# Antibody Fv variants against a bacterial PC4 domain protein

The target was a bacterial transcriptional coactivator p15 (PC4) C-terminal domain-containing protein.

Target sequence: MAQLNFNIEDICGTLSENKDGWRKELTYISWNNRAAKFDLRSWDPDYQAMTKGITLTKDELIKLKEILNEMDFDKY

Starting Fv, with heavy chain (HC) and light chain (LC) each numbered sequentially: VH: QVQLVQSGAEVKKPGSSVKVSCKASGGKFRVYSISWVRQAPGQGLEYLGYIEMYSGLARYNQKFKGRVTITADKSTSTAYMELSSLRSEDTAVYYCARQERITAVGPSLPYWGQGTMVTVSS VL: DVVMTQSPLSLPVTLGQPASISCRSSQSVLFNNGENLLYWFQQRPGQSPRRLIYKASNRDSGVPDRFSGSGSGTDFTLKISRVEAEDVGVYYCMQALERLPTFGQGTKLEIK

A model of the two together, with the target as the first chain:
């Protein structure tokens, strides 16, 4: 099985870590030598395994910031 | 303009420990690893292990299991390598080297420190 | 572990003549993207190692064009087209397909 080629250029932040050391992180990552994009997913401690994730453009991340800033989390 | 500056030379007695520092500066990427490589006089290069500076996770060459500990201080961008239970054959120059980013494979070591001579003698 | 074997271990060369150093790996170092994760380092007397060649054939910045790397899979070669006095030192190959790299034994290049 071919392993995905990636280069994590920045770990923008860690959202959570479970007891097995997996971290849910916002990264800036290049896939297959393509230009880096923002990405949300969980990584194992050694960055050898990952969950499925979602890529975000810069504009999408800015919009997410605006949405989050307007939310009242006490309502949930 | 990545720079790696290591602590100064050390003379140690057998059975003691040594801790060598490697301060990193410059570079484009906040995420990087520091590797440790040693070279005994007249001998080749021997890889000891690395630490990923953001996570603090370290991996070690099995040959040195139990004697080498690699740690990091993110606030000072400094990695440390500690070798315990020193023997005369641990006399070597100890280098740190930097790999930018986290990759799917091992480090390619484009940037090296100046080396730290550790002499173990009674 | 992937074992890296260099030959020759000692290489006396006349100034201005070519030099060739062989590196063989015990397993292929070809990654799934087609890149050979094989690197060459130069260590001049009294200095830290310096990476010369990355991914088998690419010169690092500031490395003279008289240095070239070639090979694939398990067999690799570093060539110096015309040896100069400053080329004296020890040359190492290294694989980084594995998370922990391994080095060859080194080849000492001397001017005879």
């Amino acid at each position: 099985m071919a392993q995905l080629n990636f280069n994590i250029e920045d770990i923008c932040g860690t959202l959570s870590e479970n007891k097995d050391g997996w971290r849910k992180e916002l990264t800036y990552i290049s896939w297959n030598n393509r230009a880096a994009k923002f990405d949300l997913r969980s990584w194992d401690p050694d960055y050898q395994a990952m969950t499925k994730g979602i890529t975000l453009t810069k504009d999408e991340l800015i919009k997410l910031k605006e949405i989050l800033n307007e939310m009242d989390f006490d309502k949930y | 303009q990545v720079q790696l500056v290591q602590s100064g030379a050390e003379v140690k007695k057998p059975g003691s420990s040594v801790k060598v520092s490697c301060k990193a500066s410059g570079g484009k990427f906040r995420v990087y690893s520091i590797s440790w490589v040693r070279q005994a006089p007249g001998q080749g290069l021997e890889y000891l292990g690395y630490i990923e500076m953001y996570s603090g996770l370290a991996r070690y060459n099995q040959k040195f299991k139990g004697r080498v500990t690699i740690t990091a201080d993110k606030s000072t961008s400094t990695a440390y390598m500690e070798l315990s239970s020193l023997r005369s054959e641990d006399t070597a120059v100890y280098y740190c080297a930097r790999q930018e980013r986290i990759t799917a494979v091992g480090p390619s070591l484009p940037y090296w420190g100046q080396g730290t001579m550790v002499t173990v003698s009674s | 572990d992937v074992v890296m074997t260099q030959s020759p271990l000692s290489l006396p060369v006349t100034l201005g003549q070519p030099a060739s150093i062989s590196c063989r790996s015990s397993q292929s170092v070809l990654f799934n993207n087609g890149e050979n994760l094989l690197y060459w380092f130069q260590q001049r007397p009294g200095q830290s190692p310096r990476r010369l060649i990355y991914k088998a054939s690419n010169r690092d910045s500031g490395v003279p064009d008289r240095f070239s790397g070639s090979g694939s899979g398990t067999d690799f070669t570093l060539k110096i087209s015309r040896v100069e006095a400053e080329d004296v030192g020890v040359y190492y190959c290294m694989q980084a397909l594995e998370r922990l790299p391994t080095f060859g034994q080194g080849t000492k290049l001397e001017i005879k």

All structures and binding effects described here were predicted by computation, and none was measured.

Step 1. HC V31I + S55K + R101H raised computed binding over the starting design and was carried forward. In CDR-H1, HC I31 kept the valine's contacts with target D10 and I11 and also reached E9. In CDR-H2, HC S55 had only grazed target R23, whereas the lysine lay against target I11 and Y47 and formed a salt bridge with E25, despite the nearby positive charge of R23. In CDR-H3, HC H101 covered target N7, I8 and E9, as the arginine had. The salt bridge may have helped, but the three edits could not be credited separately.

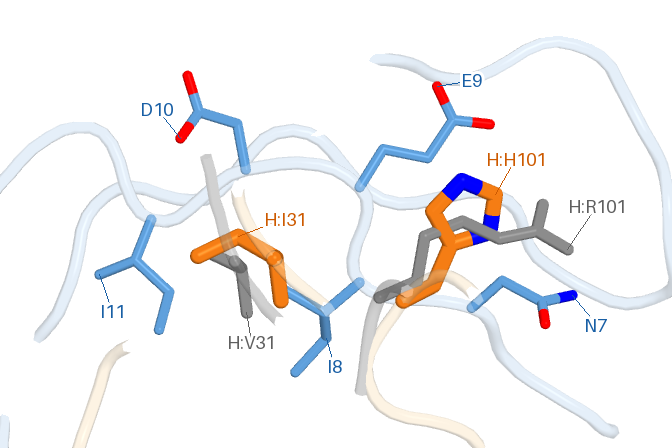
HC V31I and R101H beside target N7, I8, E9, D10 and I11, with old side chains gray, new ones orange and target residues blue. In every panel, a dashed line is a polar contact in that particular model; the text follows the consensus of the predictions, so the two can differ.

Step 2. HC H101R was computed to be unfavorable relative to the best design so far and was dropped. The histidine had rested on the target strand at N7, I8 and E9. With arginine restored, the complex could not be modelled reliably. Arginine had touched those same residues in the starting design, so the contacts did not explain the decline.

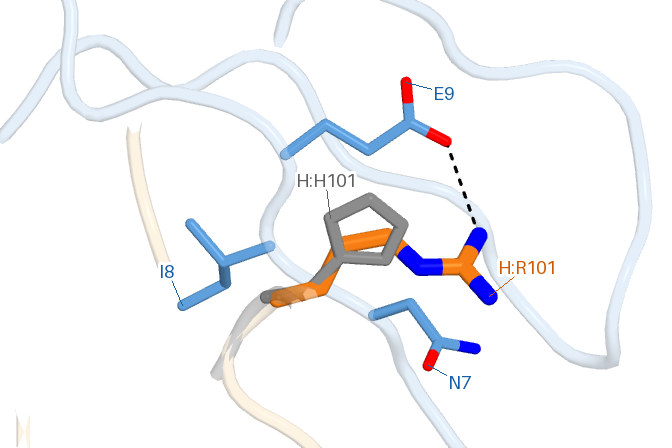
HC H101R with target N7, I8 and E9.

Step 3. HC L57F was predicted to be advantageous and joined the best design so far. The CDR-H2 leucine had touched target Y47, and the phenylalanine extended this to D46, although LC N32 stopped packing against target Q3. The broad, flat ring probably covered this target loop better than the smaller leucine did.

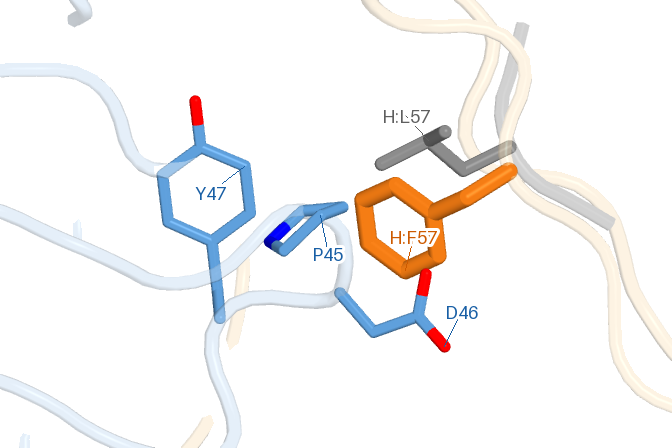
HC L57F next to target P45, D46 and Y47.

Step 4. With HC T103E, computed binding went down sharply, and threonine was retained. This CDR-H3 residue had only brushed target F6 and N7, and the glutamate variant had no dependable placement on the target. One possible cause was the added negative charge near a target strand that already carried E9 and D10.

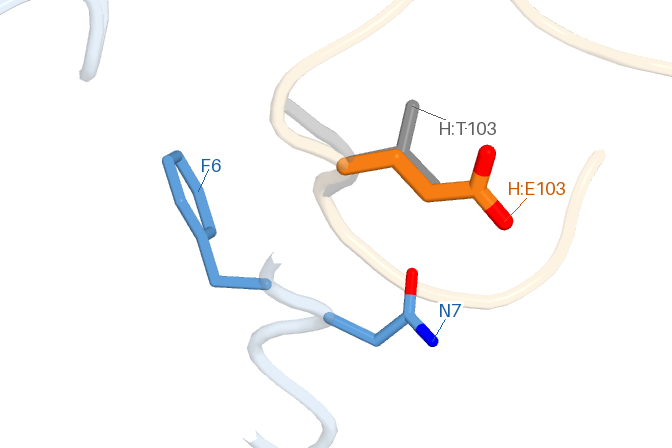
HC T103E alongside target F6 and N7.

Step 5. HC R30A + I102F was predicted to be highly damaging and was discarded. HC R30 had formed a salt bridge with target D10 and a hydrogen bond to the backbone of I11. HC I102 had bonded backbone to backbone with target I8 while its side chain nestled against I8 and Y47. The variant's binding arrangement was uncertain. Alanine removed a charge, and phenylalanine may have crowded the backbone pairing, but neither edit was tested alone.

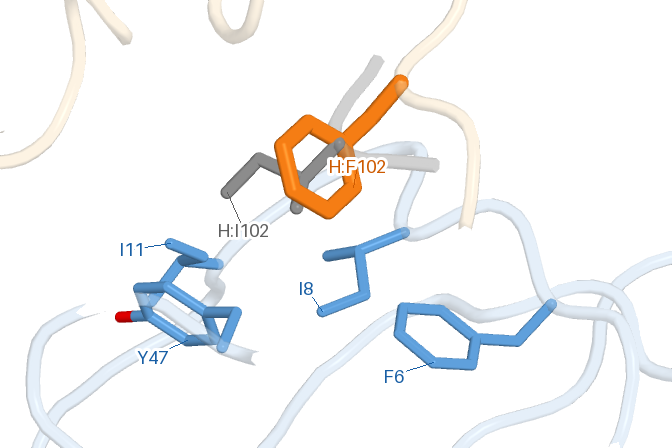
HC I102F laid onto the earlier design's pose, with target F6, I8, I11 and Y47.

Step 6. HC F29M + HC R59Y + LC N33H was far inferior by the score and was not kept. All three original residues had made only glancing contact: HC F29 with target E9, HC R59 with target Q48, and LC N33 with target N5, N32 and N33. No trustworthy model of the new complex emerged, and such light contacts did not account for so large a loss.

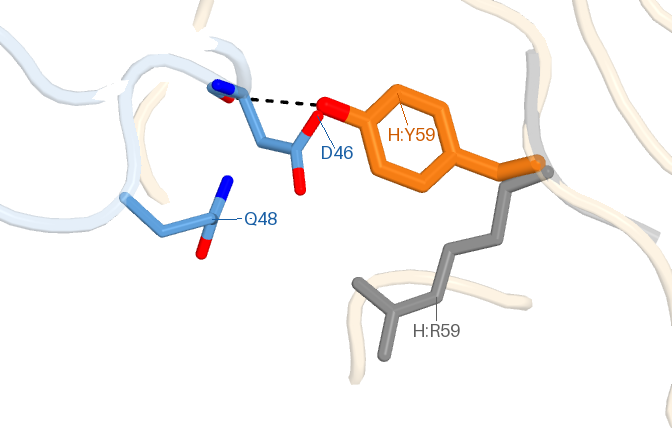
HC R59Y near target D46 and Q48.

Step 7. LC R99I was computed to be strongly unfavorable, so arginine stayed. From CDR-L3, it had donated hydrogen bonds to the backbone of target D46 and Y47. Isoleucine merely skimmed target Q48, and HC I31 also lost contact with target E9. A short hydrocarbon side chain could not replace those bonds, which suggested that this target loop called for a long hydrogen-bond donor.

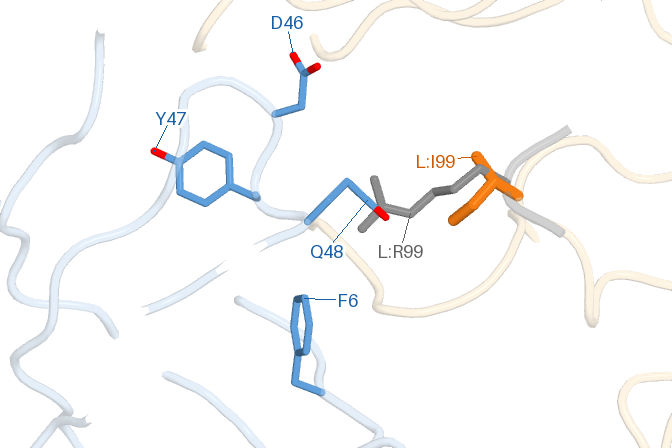
LC R99I with target F6, D46, Y47 and Q48.

Step 8. HC I31F + LC N33G + LC R99L sent computed binding down steeply and was set aside. HC I31 had sat against target E9, D10 and I11, LC N33 had been peripheral, and LC R99 had bonded to the backbone of target D46 and Y47. The variant could not be positioned with confidence. Losing the arginine was a plausible cause, given step 7, although the bulky phenylalanine or flexible glycine could also have contributed.

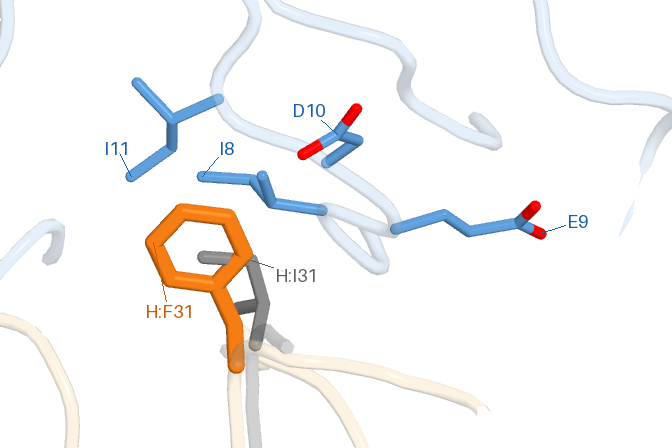
HC I31F beside target I8, E9, D10 and I11.

Step 9. HC K55Y + LC F31Y + LC E35S was predicted to be very damaging, leaving the best design so far unchanged. HC Y55 replaced the lysine's salt bridge to target E25 with hydrogen bonds to T14 and E25, and it leaned on target I11, R23 and Y47. In CDR-L1, LC Y31 stayed against target N5 and added a bond to the backbone of Q3, while the short LC S35 lost the glutamate's hydrogen bond to target N33. HC A104 also parted from target N5. The new hydrogen bonds apparently did not make up for these losses.

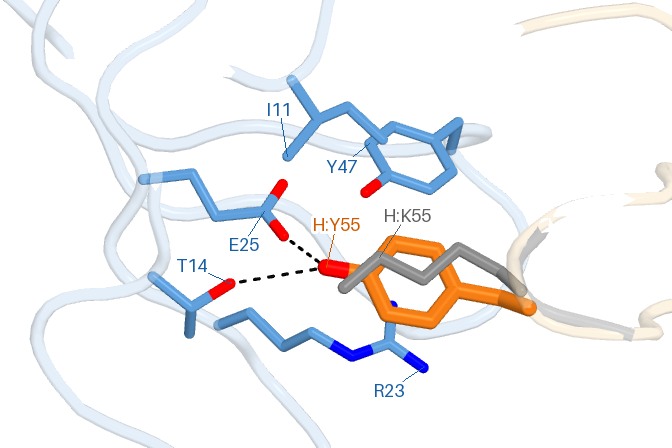
HC K55Y among target I11, T14, R23, E25 and Y47.

Step 10. HC K55Y alone was inferior by the score and was not adopted. Tyrosine again bonded to target T14 and E25 and lay against I11, R23, E25 and Y47, while HC A104 and LC F31 gained contacts with target Q3. The lysine's charge pairing with target E25 therefore seemed worth more than the ring's wider coverage. The larger fall in step 9 suggested that one or both LC edits there had carried an additional cost.

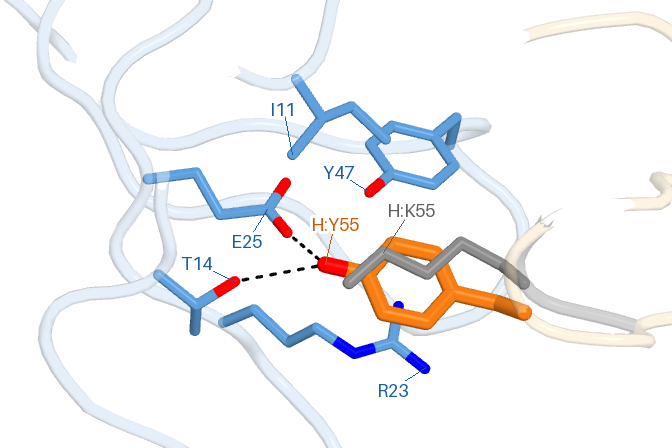
HC K55Y as a single edit, with target I11, T14, R23, E25 and Y47.

Step 11. After HC A104V, computed binding went down by a wide margin, and alanine was kept. This CDR-H3 residue had fitted against target N5 and F6, with a hydrogen bond between its backbone and that of F6. The valine variant yielded no reliable complex. With the two backbones so close, there was probably too little room for a branched side chain.

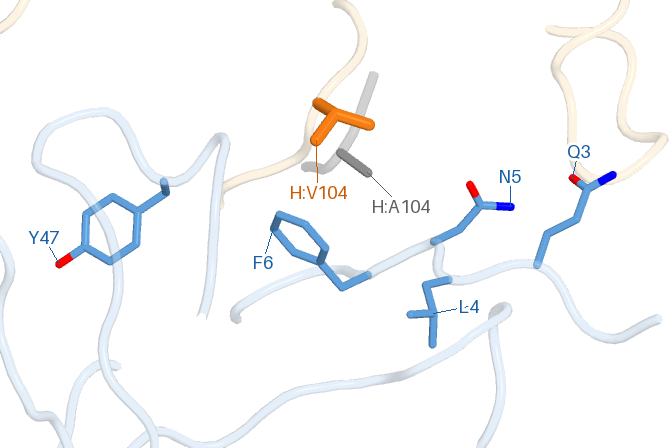
HC A104V with target Q3, L4, N5, F6 and Y47.

Step 12. HC F57R + LC N32V + LC R99Q was computed to be unfavorable and was dropped. HC R57 exchanged the ring's packing against target D46 and Y47 for contact with P45 and a salt bridge to D46. LC V32 touched target Q3 without the asparagine's bond to its backbone. LC Q99 bonded to target Q48 in place of the backbone of D46 and Y47. Elsewhere, LC N33 and L97 reached target N32 and M1, respectively, while HC K55 came away from target I11 and Y47. The lost backbone bonds and packing may have outweighed the additions.

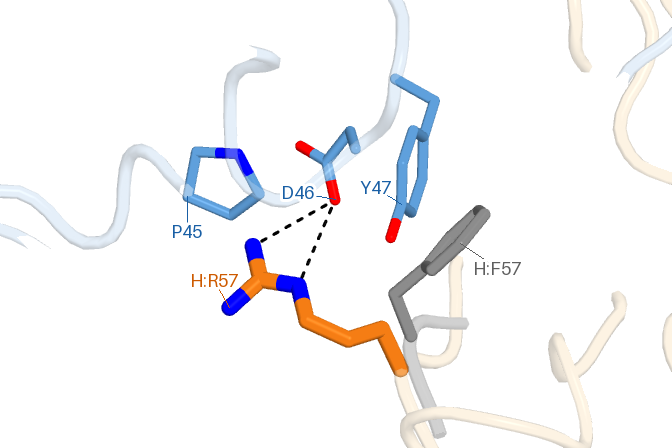
HC F57R next to target P45, D46 and Y47.

Step 13. HC I31V + HC K55R + LC N33W was superior by the score and became the best design so far. HC V31 gave up target E9 but held D10 and I11. HC R55 left target I11, kept the salt bridge to E25, added hydrogen bonds to T14 and Y47, and lay against R23 despite their like charges. LC W33 settled against target N32, which the asparagine had hardly reached, and LC F31 gained target Q3. Arginine's multiple donors and tryptophan's large surface were both plausible contributors, but neither was isolated.

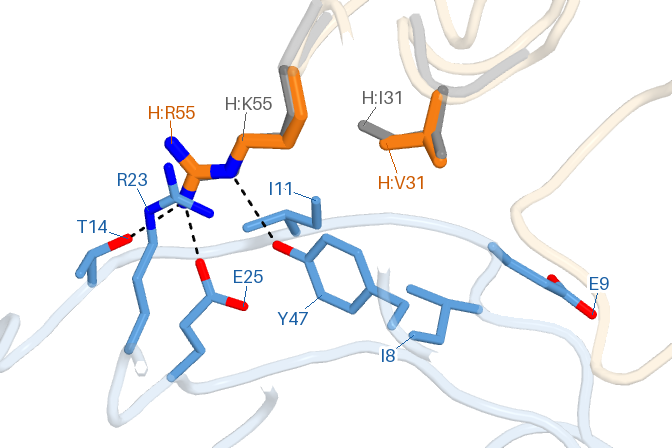
HC K55R and I31V with target I8, E9, I11, T14, R23, E25 and Y47.

Step 14. With HC E52L + H101R, computed binding went up, and both edits were carried forward. HC E52 in CDR-H2 had made no stable target contact, whereas leucine tucked against target D46 and Y47. HC R101 spanned target N7, I8 and E9 as histidine had. HC Y50 gained a hydrogen bond to target D46, HC R30 switched from the backbone of target I11 to a salt bridge with D10, and HC R55 lost its bond to target T14. Since HC H101R alone had been unfavorable in step 2, replacing an acid near target D46 with a nonpolar residue was the likelier benefit, though the surrounding sequence had changed in between.

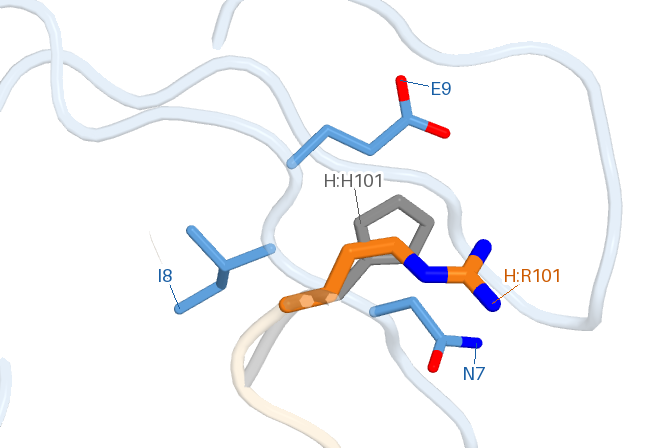
HC H101R beside target N7, I8 and E9.

Step 15. HC F29R + L52I + E100D was predicted to be damaging and was not retained. HC R29 stayed against target E9, adding a salt bridge and a bond to its backbone. HC I52 touched target D46 and Y47 as leucine had, and neither acid at HC 100 engaged the target steadily. HC Y54 and LC W33 gained hydrogen bonds, but HC V31 lost target E9 and HC R101 lost target I8 and E9. Looser packing along that strand may have cost more than the polar contacts returned.

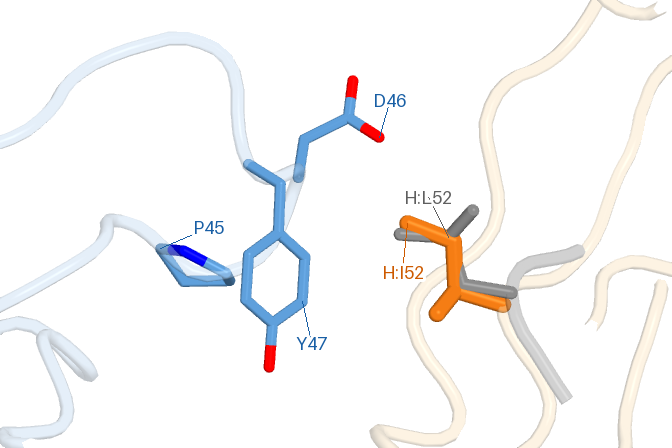
HC L52I near target P45, D46 and Y47.

Step 16. HC T103F was predicted to be tolerated, with about the same binding, and the best design so far kept threonine. The ring rested on target N7, which threonine had only grazed. HC R101 changed from packing against target N7 to hydrogen bonding with it, and HC A104 lost target N5. Because a large ring fitted here, the glutamate in step 4 had more likely suffered from its charge than its size.

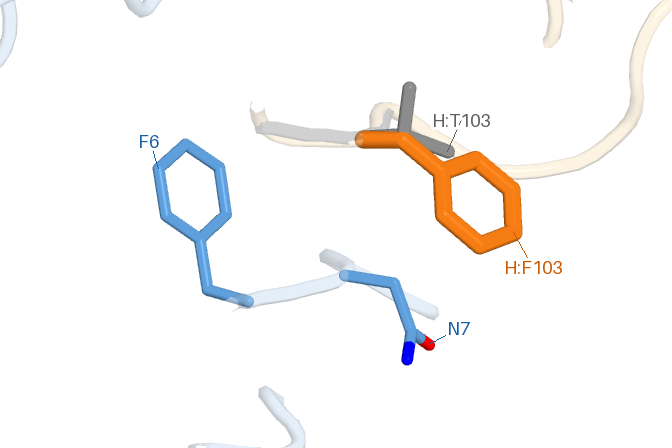
HC T103F alongside target F6 and N7.

Step 17. HC R30K + Y54L + P107F left computed binding essentially level and was not carried forward. HC K30 lost the arginine's salt bridge to target D10, HC L54 preserved the tyrosine's contact with target I11, and HC 107 had no lasting target contact either way. HC R55 shifted from target E17, G21 and P45 to bonds with T14, E25 and Y47. The bridge to target D10 thus appeared dispensable here, unless other changes had offset its loss.

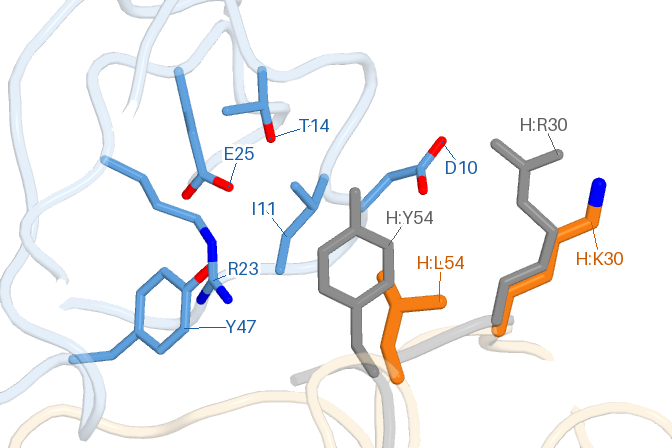
HC Y54L and R30K with target D10, I11, T14, R23, E25 and Y47.

Step 18. HC R30H + LC N32E was inferior by the score and was discarded. HC H30 only brushed target D10 and I11 where arginine had formed a salt bridge. LC E32 touched target Q3 but lacked the asparagine's hydrogen bond to its backbone. HC K28 and R101 formed salt bridges with target D10 and E9, respectively, while HC F29, R55 and R101 lost their respective contacts with target E9, E17 and N7. Losing the LC amide's bond may have mattered, but so many shifts left the cause unclear.

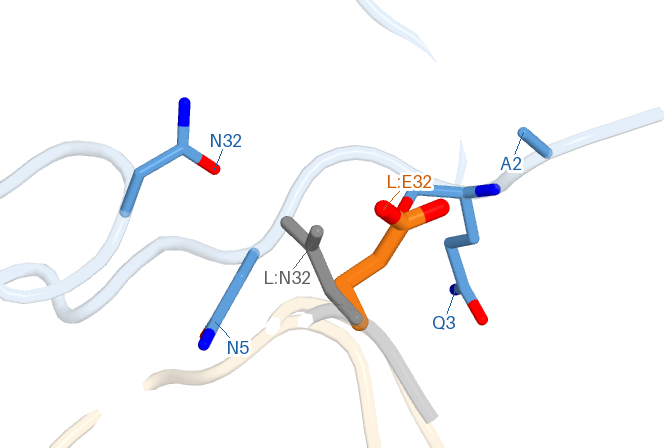
LC N32E with target A2, Q3, N5 and N32.

The best design overall came from step 14 and was far superior to the start by the score. It differed from the start by HC E52L + HC S55R + HC L57F + LC N33W, and its interface was predicted with confidence.

Its sequence: VH: QVQLVQSGAEVKKPGSSVKVSCKASGGKFRVYSISWVRQAPGQGLEYLGYILMYRGFARYNQKFKGRVTITADKSTSTAYMELSSLRSEDTAVYYCARQERITAVGPSLPYWGQGTMVTVSS VL: DVVMTQSPLSLPVTLGQPASISCRSSQSVLFNWGENLLYWFQQRPGQSPRRLIYKASNRDSGVPDRFSGSGSGTDFTLKISRVEAEDVGVYYCMQALERLPTFGQGTKLEIK

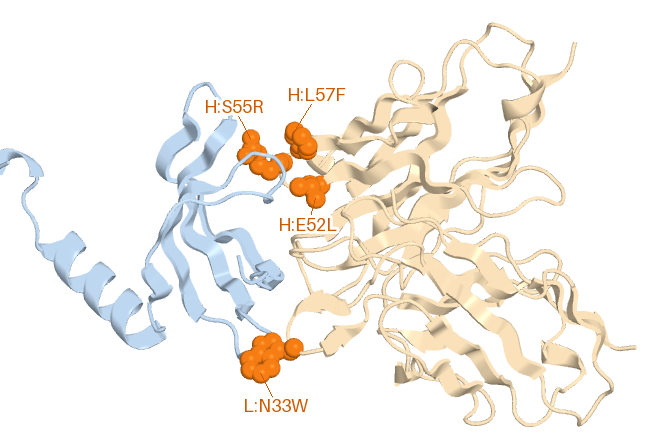
The whole final complex, with the target pale blue, the binder pale orange and side chains that differ from the start as orange spheres.

Along target N5 to I11, the predictions favored a close-fitting CDR-H3, with HC I102 and A104 bonded to the backbone of target I8 and F6. HC 104 appeared to need a very small side chain, whereas HC 103 accepted a ring but not glutamate. HC F29, R30, V31, Y54 and R101 covered the rest of this stretch, and the preference between arginine and histidine at HC 101 remained unsettled.

At the loop around target D46 and Y47, the predictions favored phenylalanine at HC 57 and, above all, arginine at LC 99 to bond with the target backbone. The best design also placed a nonpolar leucine there at HC 52. HC 55 was best served by a long, positive side chain able to reach target E25 or E17. In CDR-L1, LC N32 and E35 supplied hydrogen bonds to target Q3 and N33, while the contribution of LC W33 was uncertain. The clearest things to avoid for predicted binding were branching at HC 104, negative charge at HC 103, a hydrocarbon side chain at LC 99, and trading the charge at HC 55 for an aromatic ring.